Designing an antibody Fv against a bacterial mRNA interferase

The target is a bacterial mRNA interferase: MVDYQWGVFWANLDPARGSEQAGVRPVLVVSVEEVNKVLPVLTVLSLTSLKEGRKIYPVEVFLPASETGLPRDSIAMAYQIRSIAKSRLGEKCGAIVSASLREQIRSAVKLYLDL

The starting Fv, numbered sequentially along each chain, is: VH: EVQLVESGGGLVQPGGSLRLSCAASGFNMKIFAINWVRQAPGKGLEWVGEIIYNSNKWTTHYAESVKGRFTISRDDSKNSLYLQMNSLKTEDTAVYYCARLDVFLGDEEDDEQDGKPWGQGTTVTVSS VL: DIVMTQTPLSLSVTPGQPASISCKSSQSLVEDDGRNYLNWVLQKPGQSPQRLIYEASFRASGVPDRFSGSGSGTDFTLKISRVEAEDVGVYYCMQDLVGNTFGQGTKLEIK

Co-folded model of the target and the binder:
């Protein structure tokens, strides 16, 4: 039994438009699990790998590999929030378990969406 | 409308100090990195530093040429940023701008006030 | 620091003719998210700078379609298909991946 919320999964984001992230990329599920269980869609944030010197912009969240189980340090991008079909999800590659990190993600989403 | 307005420029002697202000309005400073950029007379644009809100804290970064001498700070009650410039050198003579450099302006509903991500600048002259 | 190198540093163009400006970065500006962290900025005489192109190829709001950006990684180009009198000024490329860095500028004049 797979819980989606706060899980990080590989997902196929093609096709994409404009500045949207594309390709097979890790995504963080942020939609509430009660809805995830019944709808065929999920709401996710796209992730990118943290490269040396890469600044972390406002409405981004640093995700340490040591806290998430991700293969490398990553950045969650609240401005890459989108709904995707569950059928786009591949294997799970990490999770956000820290209450502090979850709150940072919530705060970034609230800031971006003016909530 | 989005506006950034610089002030506090003037004439100062080498080794002196000066504080510049950037008054921001029409946007949430936590959403954008805010930058100081300068332009020496007859020269190109040079990035000076930035202040960024991330993970419930404000962080600053500086160009190597000013590191240790310049400090960016803010006052949320006035929606303002400051550039404290110490140990000024003649090569710091420039027009100083505050700006949002890394902004997705083309994605917003068109409003002519949203197109002013740079201030008009304030002049600093460092001379004996 | 990422160094941004523009060529040419000066252009003199007959109205109606095309112009092309090259910008090279000392390290790649494309991330594994597929985005290029490269911008083009114009400073017209006596004015504050304004953005023309973001993410290497997207025109900012209000920018005429005679302006186009292209390139990826380390090599980028700004093209003006037909130069007009209002296009005079200094054009800068700027990277925003690691800090911020401007190129030296390219002054465009009408001859």
């Amino acid at each position: 039994m797979v819980d989606y919320q706060w899980g990080v999964f590989w997902a196929n984001l093609d096709p994409a438009r404009g500045s949207e992230q594309a390709g097979v990329r890790p995504v963080l599920v942020v939609s509430v699990e009660e809805v995830n269980k019944v709808l065929p869609v999920l709401t996710v944030l796209s992730l990118t790998s943290l490269k040396e010197g890469r600044k972390i912009y406002p409405v981004e969240v640093f995700l340490p590999a040591s806290e998430t189980g991700l293969p490398r340090d990553s950045i969650a991008m609240a401005y890459q929030i989108r709904s995707i079909a569950k059928s786009r999800l591949g294997e799970k590659c990490g999770a956000i378990v820290s209450a502090s990190l979850r709150e940072q993600i919530r705060s970034a989403v609230k800031l971006y969406l003016d909530l | 409308e989005v506006q950034l307005v610089e002030s506090g420029g003037g004439l100062v002697q080498p080794g002196g100090s000066l504080r510049l202000s950037c008054a921001a309005s029409g946007f949430n400073m936590k959403i954008f990195a805010i930058n100081w950029v300068r332009q020496a007379p007859g020269k190109g644009l040079e990035w000076v530093g930035e202040i960024i809100y991330n993970s419930n804290k404000w962080t600053t970064h500086y160009a190597e040429s000013v590191k240790g001498r310049f400090t960016i700070s803010r006052d949320d009650s006035k929606n303002s940023l400051y550039l404290q410039m110490n140990s000024l050198k003649t090569e710091d003579t420039a027009v100083y701008y505050c700006a949002r450099l890394d902004v997705f302006l083309g994605d917003e509903e068109d409003d002519e006030q949203d197109g002013k991500p740079w201030g008009q600048g304030t002049t600093v002259t460092v001379s004996s | 620091d990422i160094v941004m190198t523009q060529t040419p540093l000066s252009l003199s163009v007959t109205p109606g003719q095309p112009a092309s400006i090259s910008c090279k970065s000392s390290q790649s500006l494309v991330e594994d998210d597929g985005r290029n962290y490269l911008n083009w900025v114009l400073q017209k005489p006596g004015q504050s700078p304004q953005r023309l192109i973001y993410e290497a190829s997207f025109r900012a709001s209000g920018v005429p379609d005679r302006f186009s950006g292209s390139g990826s990684g380390t090599d980028f180009t700004l093209k003006i298909s037909r130069v007009e009198a209002e296009d005079v000024g200094v054009y800068y490329c700027m990277q925003d991946l690691v800090g911020n860095t401007f190129g030296q500028g390219t002054k465009l004049e009408i001859k």

All structures and binding effects described here are predicted by computation, not measured at the bench.

The first candidate makes light-chain D32S/R35H, and the predicted effect is strongly negative. In the starting baseline, light-chain Asp32 forms a salt bridge with target Arg25 and hydrogen bonds with target Thr48 and Ser49, while light-chain Arg35 only grazes the surface. Losing the acid is the likelier cause, though the candidate has no reliable pose to inspect.

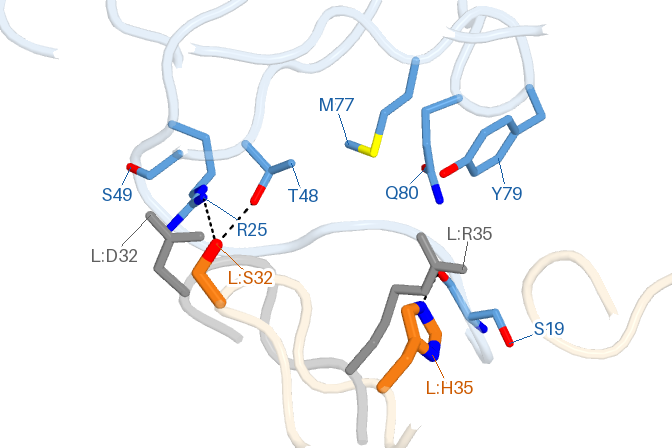
Light-chain D32S/R35H near target Arg25, Thr48 and Ser49, with old side chains gray, new ones orange and target residues blue. Dashes in these pictures mark polar contacts in a single prediction; only those that persist from model to model count as bonds in the text.

Heavy-chain E50N with light-chain D32Y/R35K/D96E also has a large negative predicted effect. The candidate cannot be placed with confidence, but it gives up two acids that form salt bridges: heavy-chain Glu50 with target Lys55, and light-chain Asp32 with target Arg25.

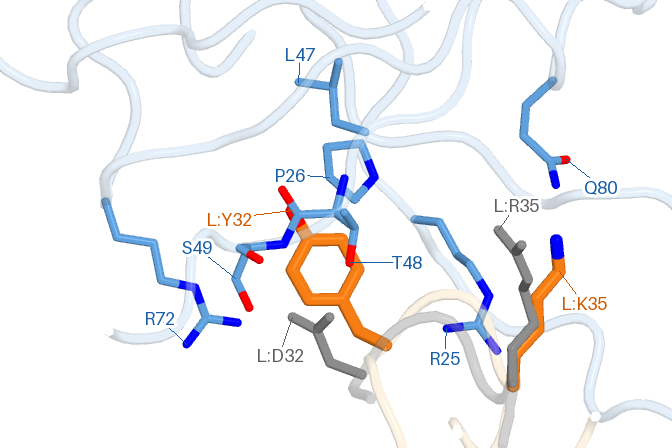
Light-chain D32Y/R35K with target Arg25, Thr48, Ser49 and Gln80.

For heavy-chain I52D with light-chain D32S/Y37F/N100P, the prediction is sharply negative. In the baseline, heavy-chain Ile52 rests against target Pro58, while light-chain Tyr37 and Asn100 hydrogen-bond to target Arg54 and Lys55, respectively. The replacements put a charge at a nonpolar contact and remove three polar side chains. No trustworthy pose shows which matters most.

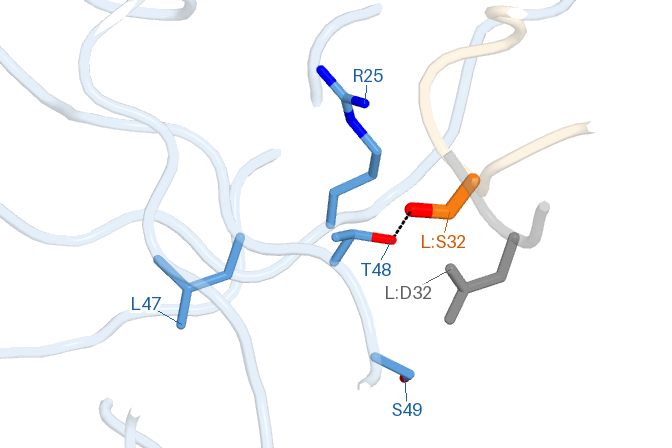
Light-chain D32S beside target Arg25, Thr48 and Ser49.

Combining heavy-chain I31V with light-chain R35I/L97Y/G99F gives a strongly negative predicted effect. Light-chain Gly99 normally bonds to target Lys55 through its backbone, and bulky phenylalanine might distort that loop. Valine also shortens the side chain touching target Leu111. With the pose uncertain, both explanations are guesses.

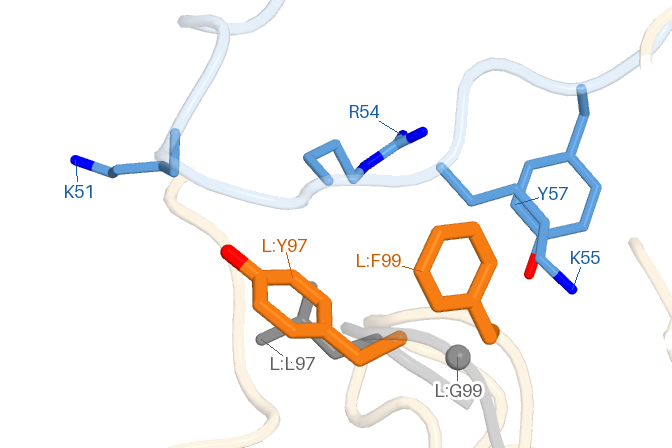
Light-chain L97Y/G99F with target Lys51, Arg54, Lys55 and Tyr57.

Next comes heavy-chain N54T with light-chain E31D/D32S/D33L, whose predicted effect is very negative. No dependable pose emerges. Besides light-chain Asp32, the candidate loses heavy-chain Asn54, which bonds to the target backbone at Tyr57 and Glu60. The shorter threonine may not reach both.

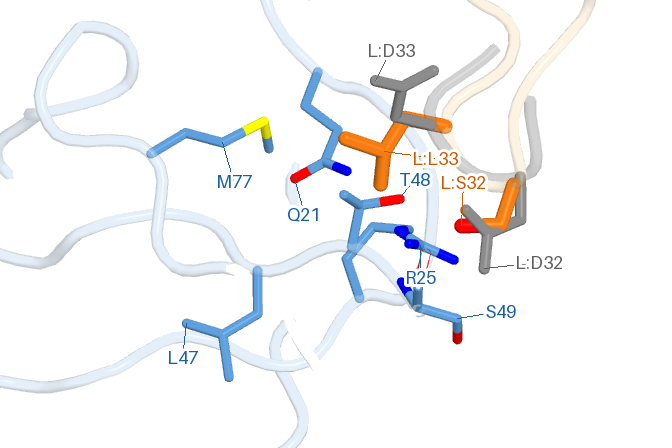
Light-chain D32S/D33L, overlaid on the baseline pose, with target Gln21, Arg25 and Thr48.

Heavy-chain F32Y/N54T plus light-chain D32G/V98T is strongly negative in the prediction too. Glycine has no side chain to pair with target Arg25, and heavy-chain Asn54 is again missing. Either could contribute, but the arrangement of the complex is unresolved.

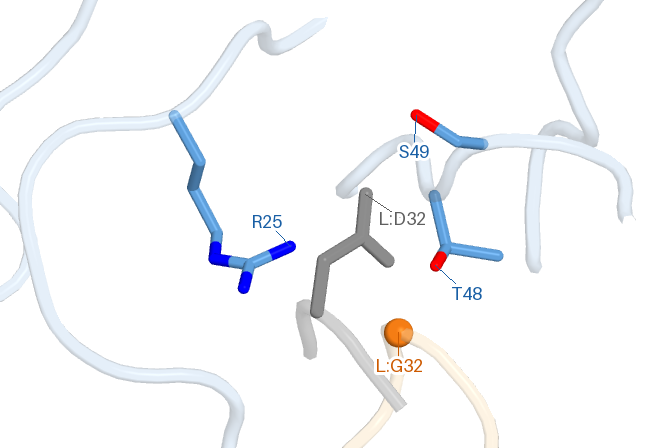
Light-chain D32G with target Arg25, Thr48 and Ser49.

With heavy-chain E50Y and light-chain E31Q/Y54K/L97E, the predicted effect is negative by a wide margin. The acid paired with target Lys55 is gone, as is the leucine lying against target Arg54. Glutamate might seem a good partner for that arginine, but there is no credible pose in which to check.

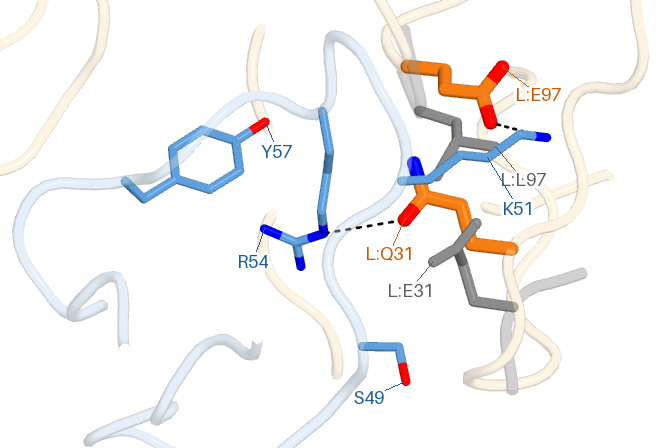
Light-chain E31Q/L97E near target Ser49, Lys51, Arg54 and Tyr57.

Light-chain L97F/V98S has a large positive predicted effect. Where leucine lay against target Arg54, light-chain Phe97 covers both Gly53 and Arg54 and makes a backbone-to-backbone hydrogen bond with target Lys55. Light-chain Ser98 keeps valine's contact with target Gly53 and adds a hydrogen bond to its backbone. A flat ring and a small hydroxyl plausibly suit this loop, where glycine leaves the main chain accessible. Hydrogen bonds from heavy-chain Asn54 and Ser55 also change partners. Neither replacement is tested alone, and both enter the baseline.

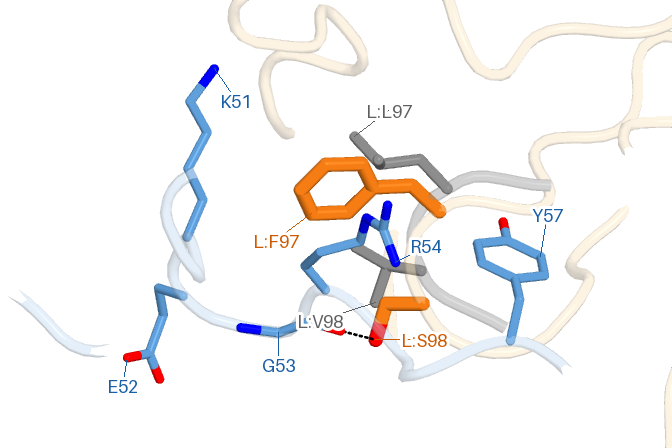
Light-chain L97F/V98S with target Glu52, Gly53, Arg54 and Tyr57.

On this baseline, heavy-chain N54V with light-chain D33L has a negative predicted effect. Light-chain Leu33 nestles among target Gln21, Arg25, Thr48 and Met77, where aspartate had no lasting contact. However, heavy-chain Val54 loses asparagine's bond to the backbone of target Ile56, and neighboring Tyr53 slips off target Leu111. The added packing apparently does not cover the losses.

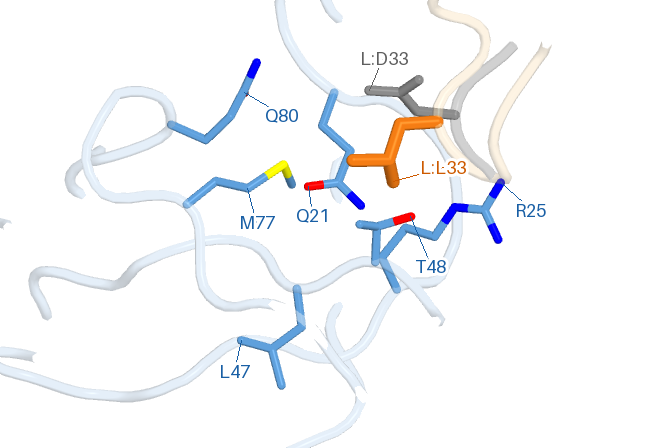
Light-chain D33L among target Gln21, Arg25, Thr48 and Met77.

Heavy-chain Y53K/N56G also gives a negative prediction. Tyrosine's contact with target Leu111 and asparagine's with target Gln104 both disappear. The lysine only brushes target Pro58, and is probably a poor substitute for a ring beside leucine.

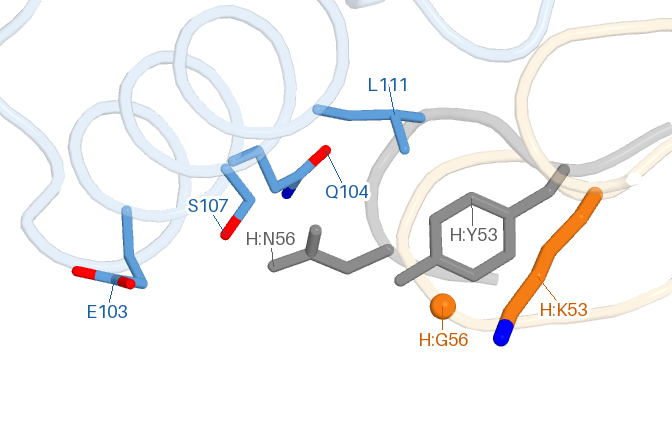
Heavy-chain Y53K/N56G facing target Gln104, Ser107 and Leu111.

For heavy-chain S55R/N56Q, the predicted effect is strongly negative. Glutamine gains a hydrogen bond to target Ser107, but arginine forfeits serine's bond to the backbone of target Phe62 and scarcely reaches target Gln104. Heavy-chain Leu105 also leaves target Tyr79. The long arginine may fit this loop poorly.

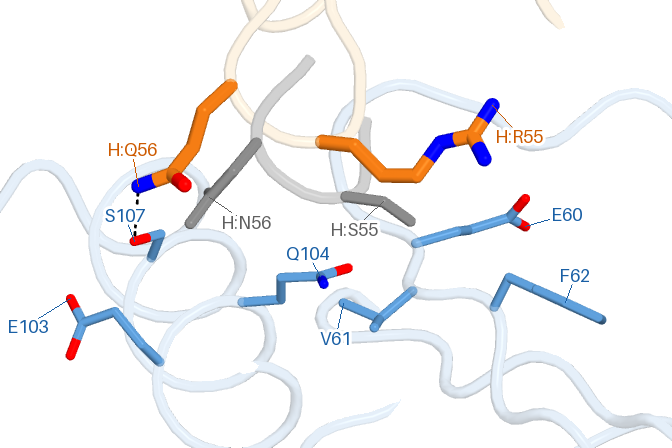
Heavy-chain S55R/N56Q with target Phe62, Gln104 and Ser107.

Pairing heavy-chain Y53R with light-chain D33N produces a large negative predicted effect. Light-chain Asn33 picks up target Gln21, but heavy-chain Arg53 abandons target Leu111, as lysine did. This again suggests that the spot favors a ring over a flexible, charged side chain.

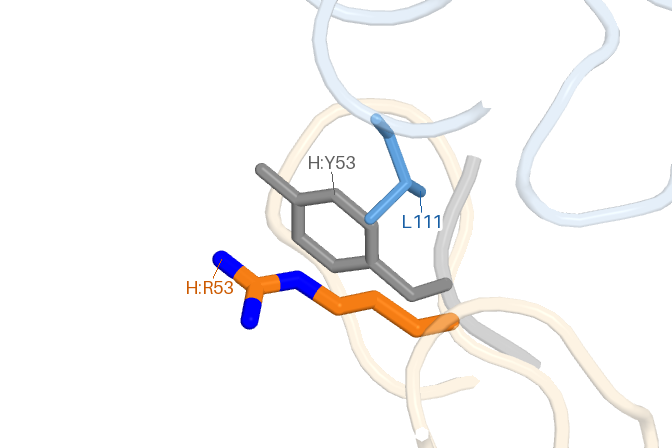
Heavy-chain Y53R and target Leu111.

Heavy-chain N56M/F104L with light-chain Y37F/G99D has a positive predicted effect. Heavy-chain Met56 stretches along the target helix over Glu103, Gln104 and Ser107, where asparagine touched only Gln104. Light-chain Phe37 trades a hydrogen bond to target Arg54 for packing against it, and stays on target Tyr57. There are losses too: heavy-chain Leu104 keeps target Tyr57 but gives up Pro58 and Tyr79, and light-chain Asp99 lacks glycine's backbone bond to target Lys55. Methionine's reach may explain the gain, but it is not isolated. All four replacements join the baseline.

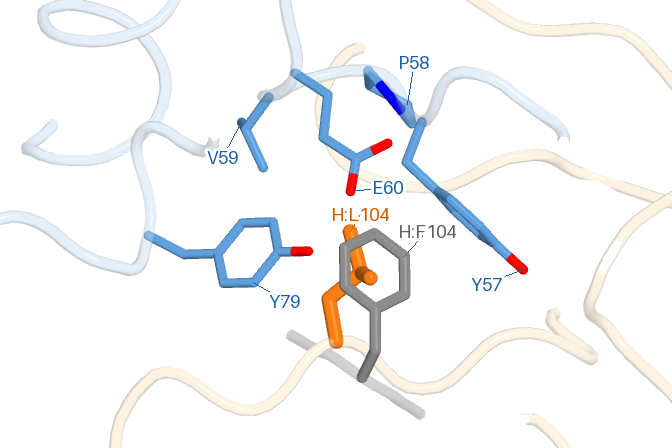
Heavy-chain F104L with target Tyr57, Pro58 and Tyr79.

Heavy-chain L104F/G106R with light-chain V30Y/E31I comes out negative in the prediction. The restored phenylalanine meets target Val59 and Tyr79 instead of Tyr57, while the new arginine and tyrosine make little or no contact. A likelier cost is losing light-chain Glu31, whose salt bridge to target Arg54 and hydrogen bond to target Thr48 isoleucine cannot reproduce.

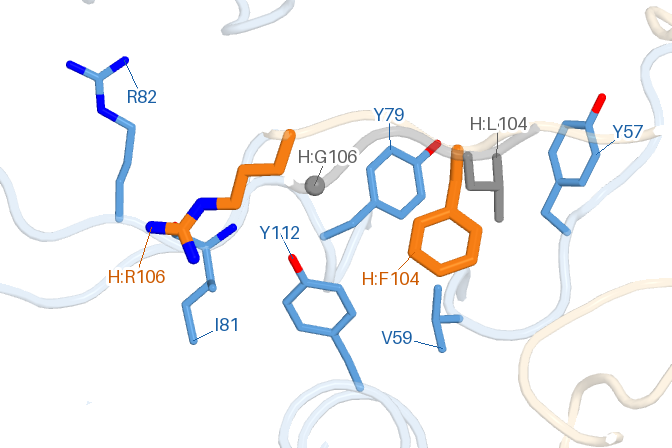
Heavy-chain L104F/G106R near target Tyr57, Val59 and Tyr79.

The candidate carrying heavy-chain D102Y and light-chain E31R/F58S/S98T has a strongly negative predicted effect. Heavy-chain Tyr102 keeps the contact with target Tyr57, but light-chain Arg31 loses glutamate's bonds and may be repelled by target Lys51 and Arg54. Light-chain Thr98 touches target Gly53 but lacks serine's backbone bond to target Lys55.

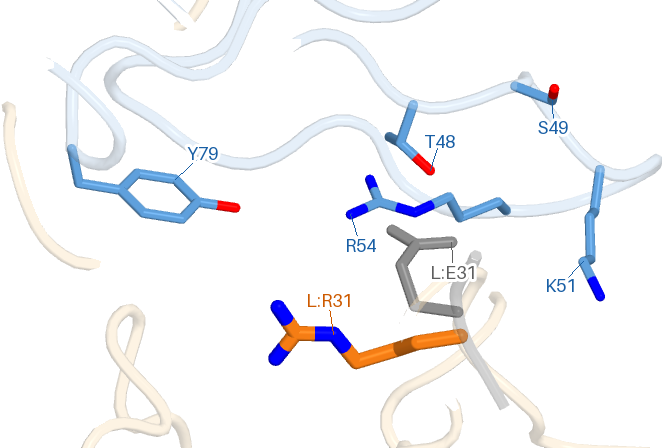
Light-chain E31R with target Thr48, Lys51 and Arg54.

Light-chain D32L/D33S/R35V/S98Y yields a large negative predicted effect. Light-chain Leu32 makes only a backbone bond to target Arg25, whereas aspartate formed salt bridges to target Arg25 and Lys51 and hydrogen bonds to Thr48 and Ser49. Bonds from light-chain Asp33 to target Gln80 and from light-chain Ser98 to target Lys55 also go. Removing light-chain Arg35 should ease repulsion with target Arg54, but apparently not enough to compensate.

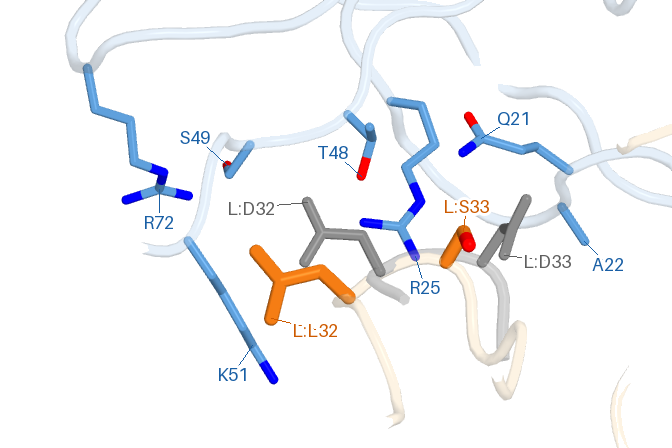
Light-chain D32L/D33S with target Gln21, Arg25, Ser49 and Lys51.

The best design overall carries heavy-chain N56M/F104L and light-chain Y37F/L97F/V98S/G99D. Their predicted effect relative to the start is strongly positive, with moderate confidence in the modelled interface.

Its sequence is: VH: EVQLVESGGGLVQPGGSLRLSCAASGFNMKIFAINWVRQAPGKGLEWVGEIIYNSMKWTTHYAESVKGRFTISRDDSKNSLYLQMNSLKTEDTAVYYCARLDVLLGDEEDDEQDGKPWGQGTTVTVSS VL: DIVMTQTPLSLSVTPGQPASISCKSSQSLVEDDGRNFLNWVLQKPGQSPQRLIYEASFRASGVPDRFSGSGSGTDFTLKISRVEAEDVGVYYCMQDFSDNTFGQGTKLEIK

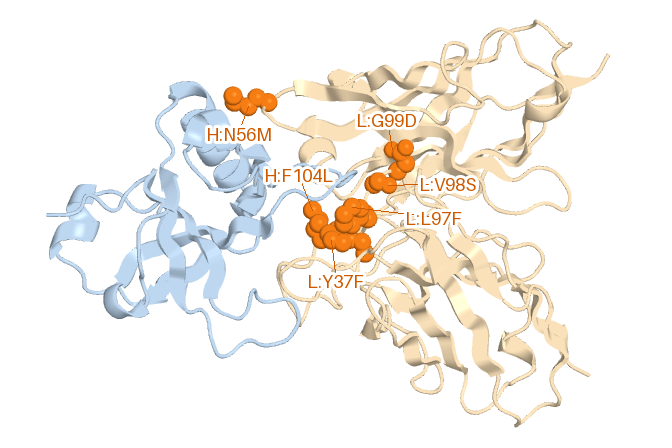
The final complex, with the target pale blue, the binder pale orange and side chains that differ from the start as orange spheres.

The predictions favor acids facing this target's basic residues: light-chain Asp32 for Arg25 and Lys51, light-chain Glu31 for Arg54, and heavy-chain Glu50 for Lys55. Along the target loop from Gly53 to Tyr57, they favor the rings of light-chain Phe37 and Phe97, a small light-chain Ser98, and an amide at heavy-chain Asn54 to bond with the target backbone. On the target helix, they favor broad packing, with heavy-chain Tyr53 against Leu111 and heavy-chain Met56 across Glu103, Gln104 and Ser107.

They argue against removing those acids, placing a positive charge at heavy-chain position 53 or 55 or light-chain position 31, and giving up hydrogen bonds to the target backbone just to add bulk. Every candidate changes at least two residues, so these preferences are inferred from combinations of replacements.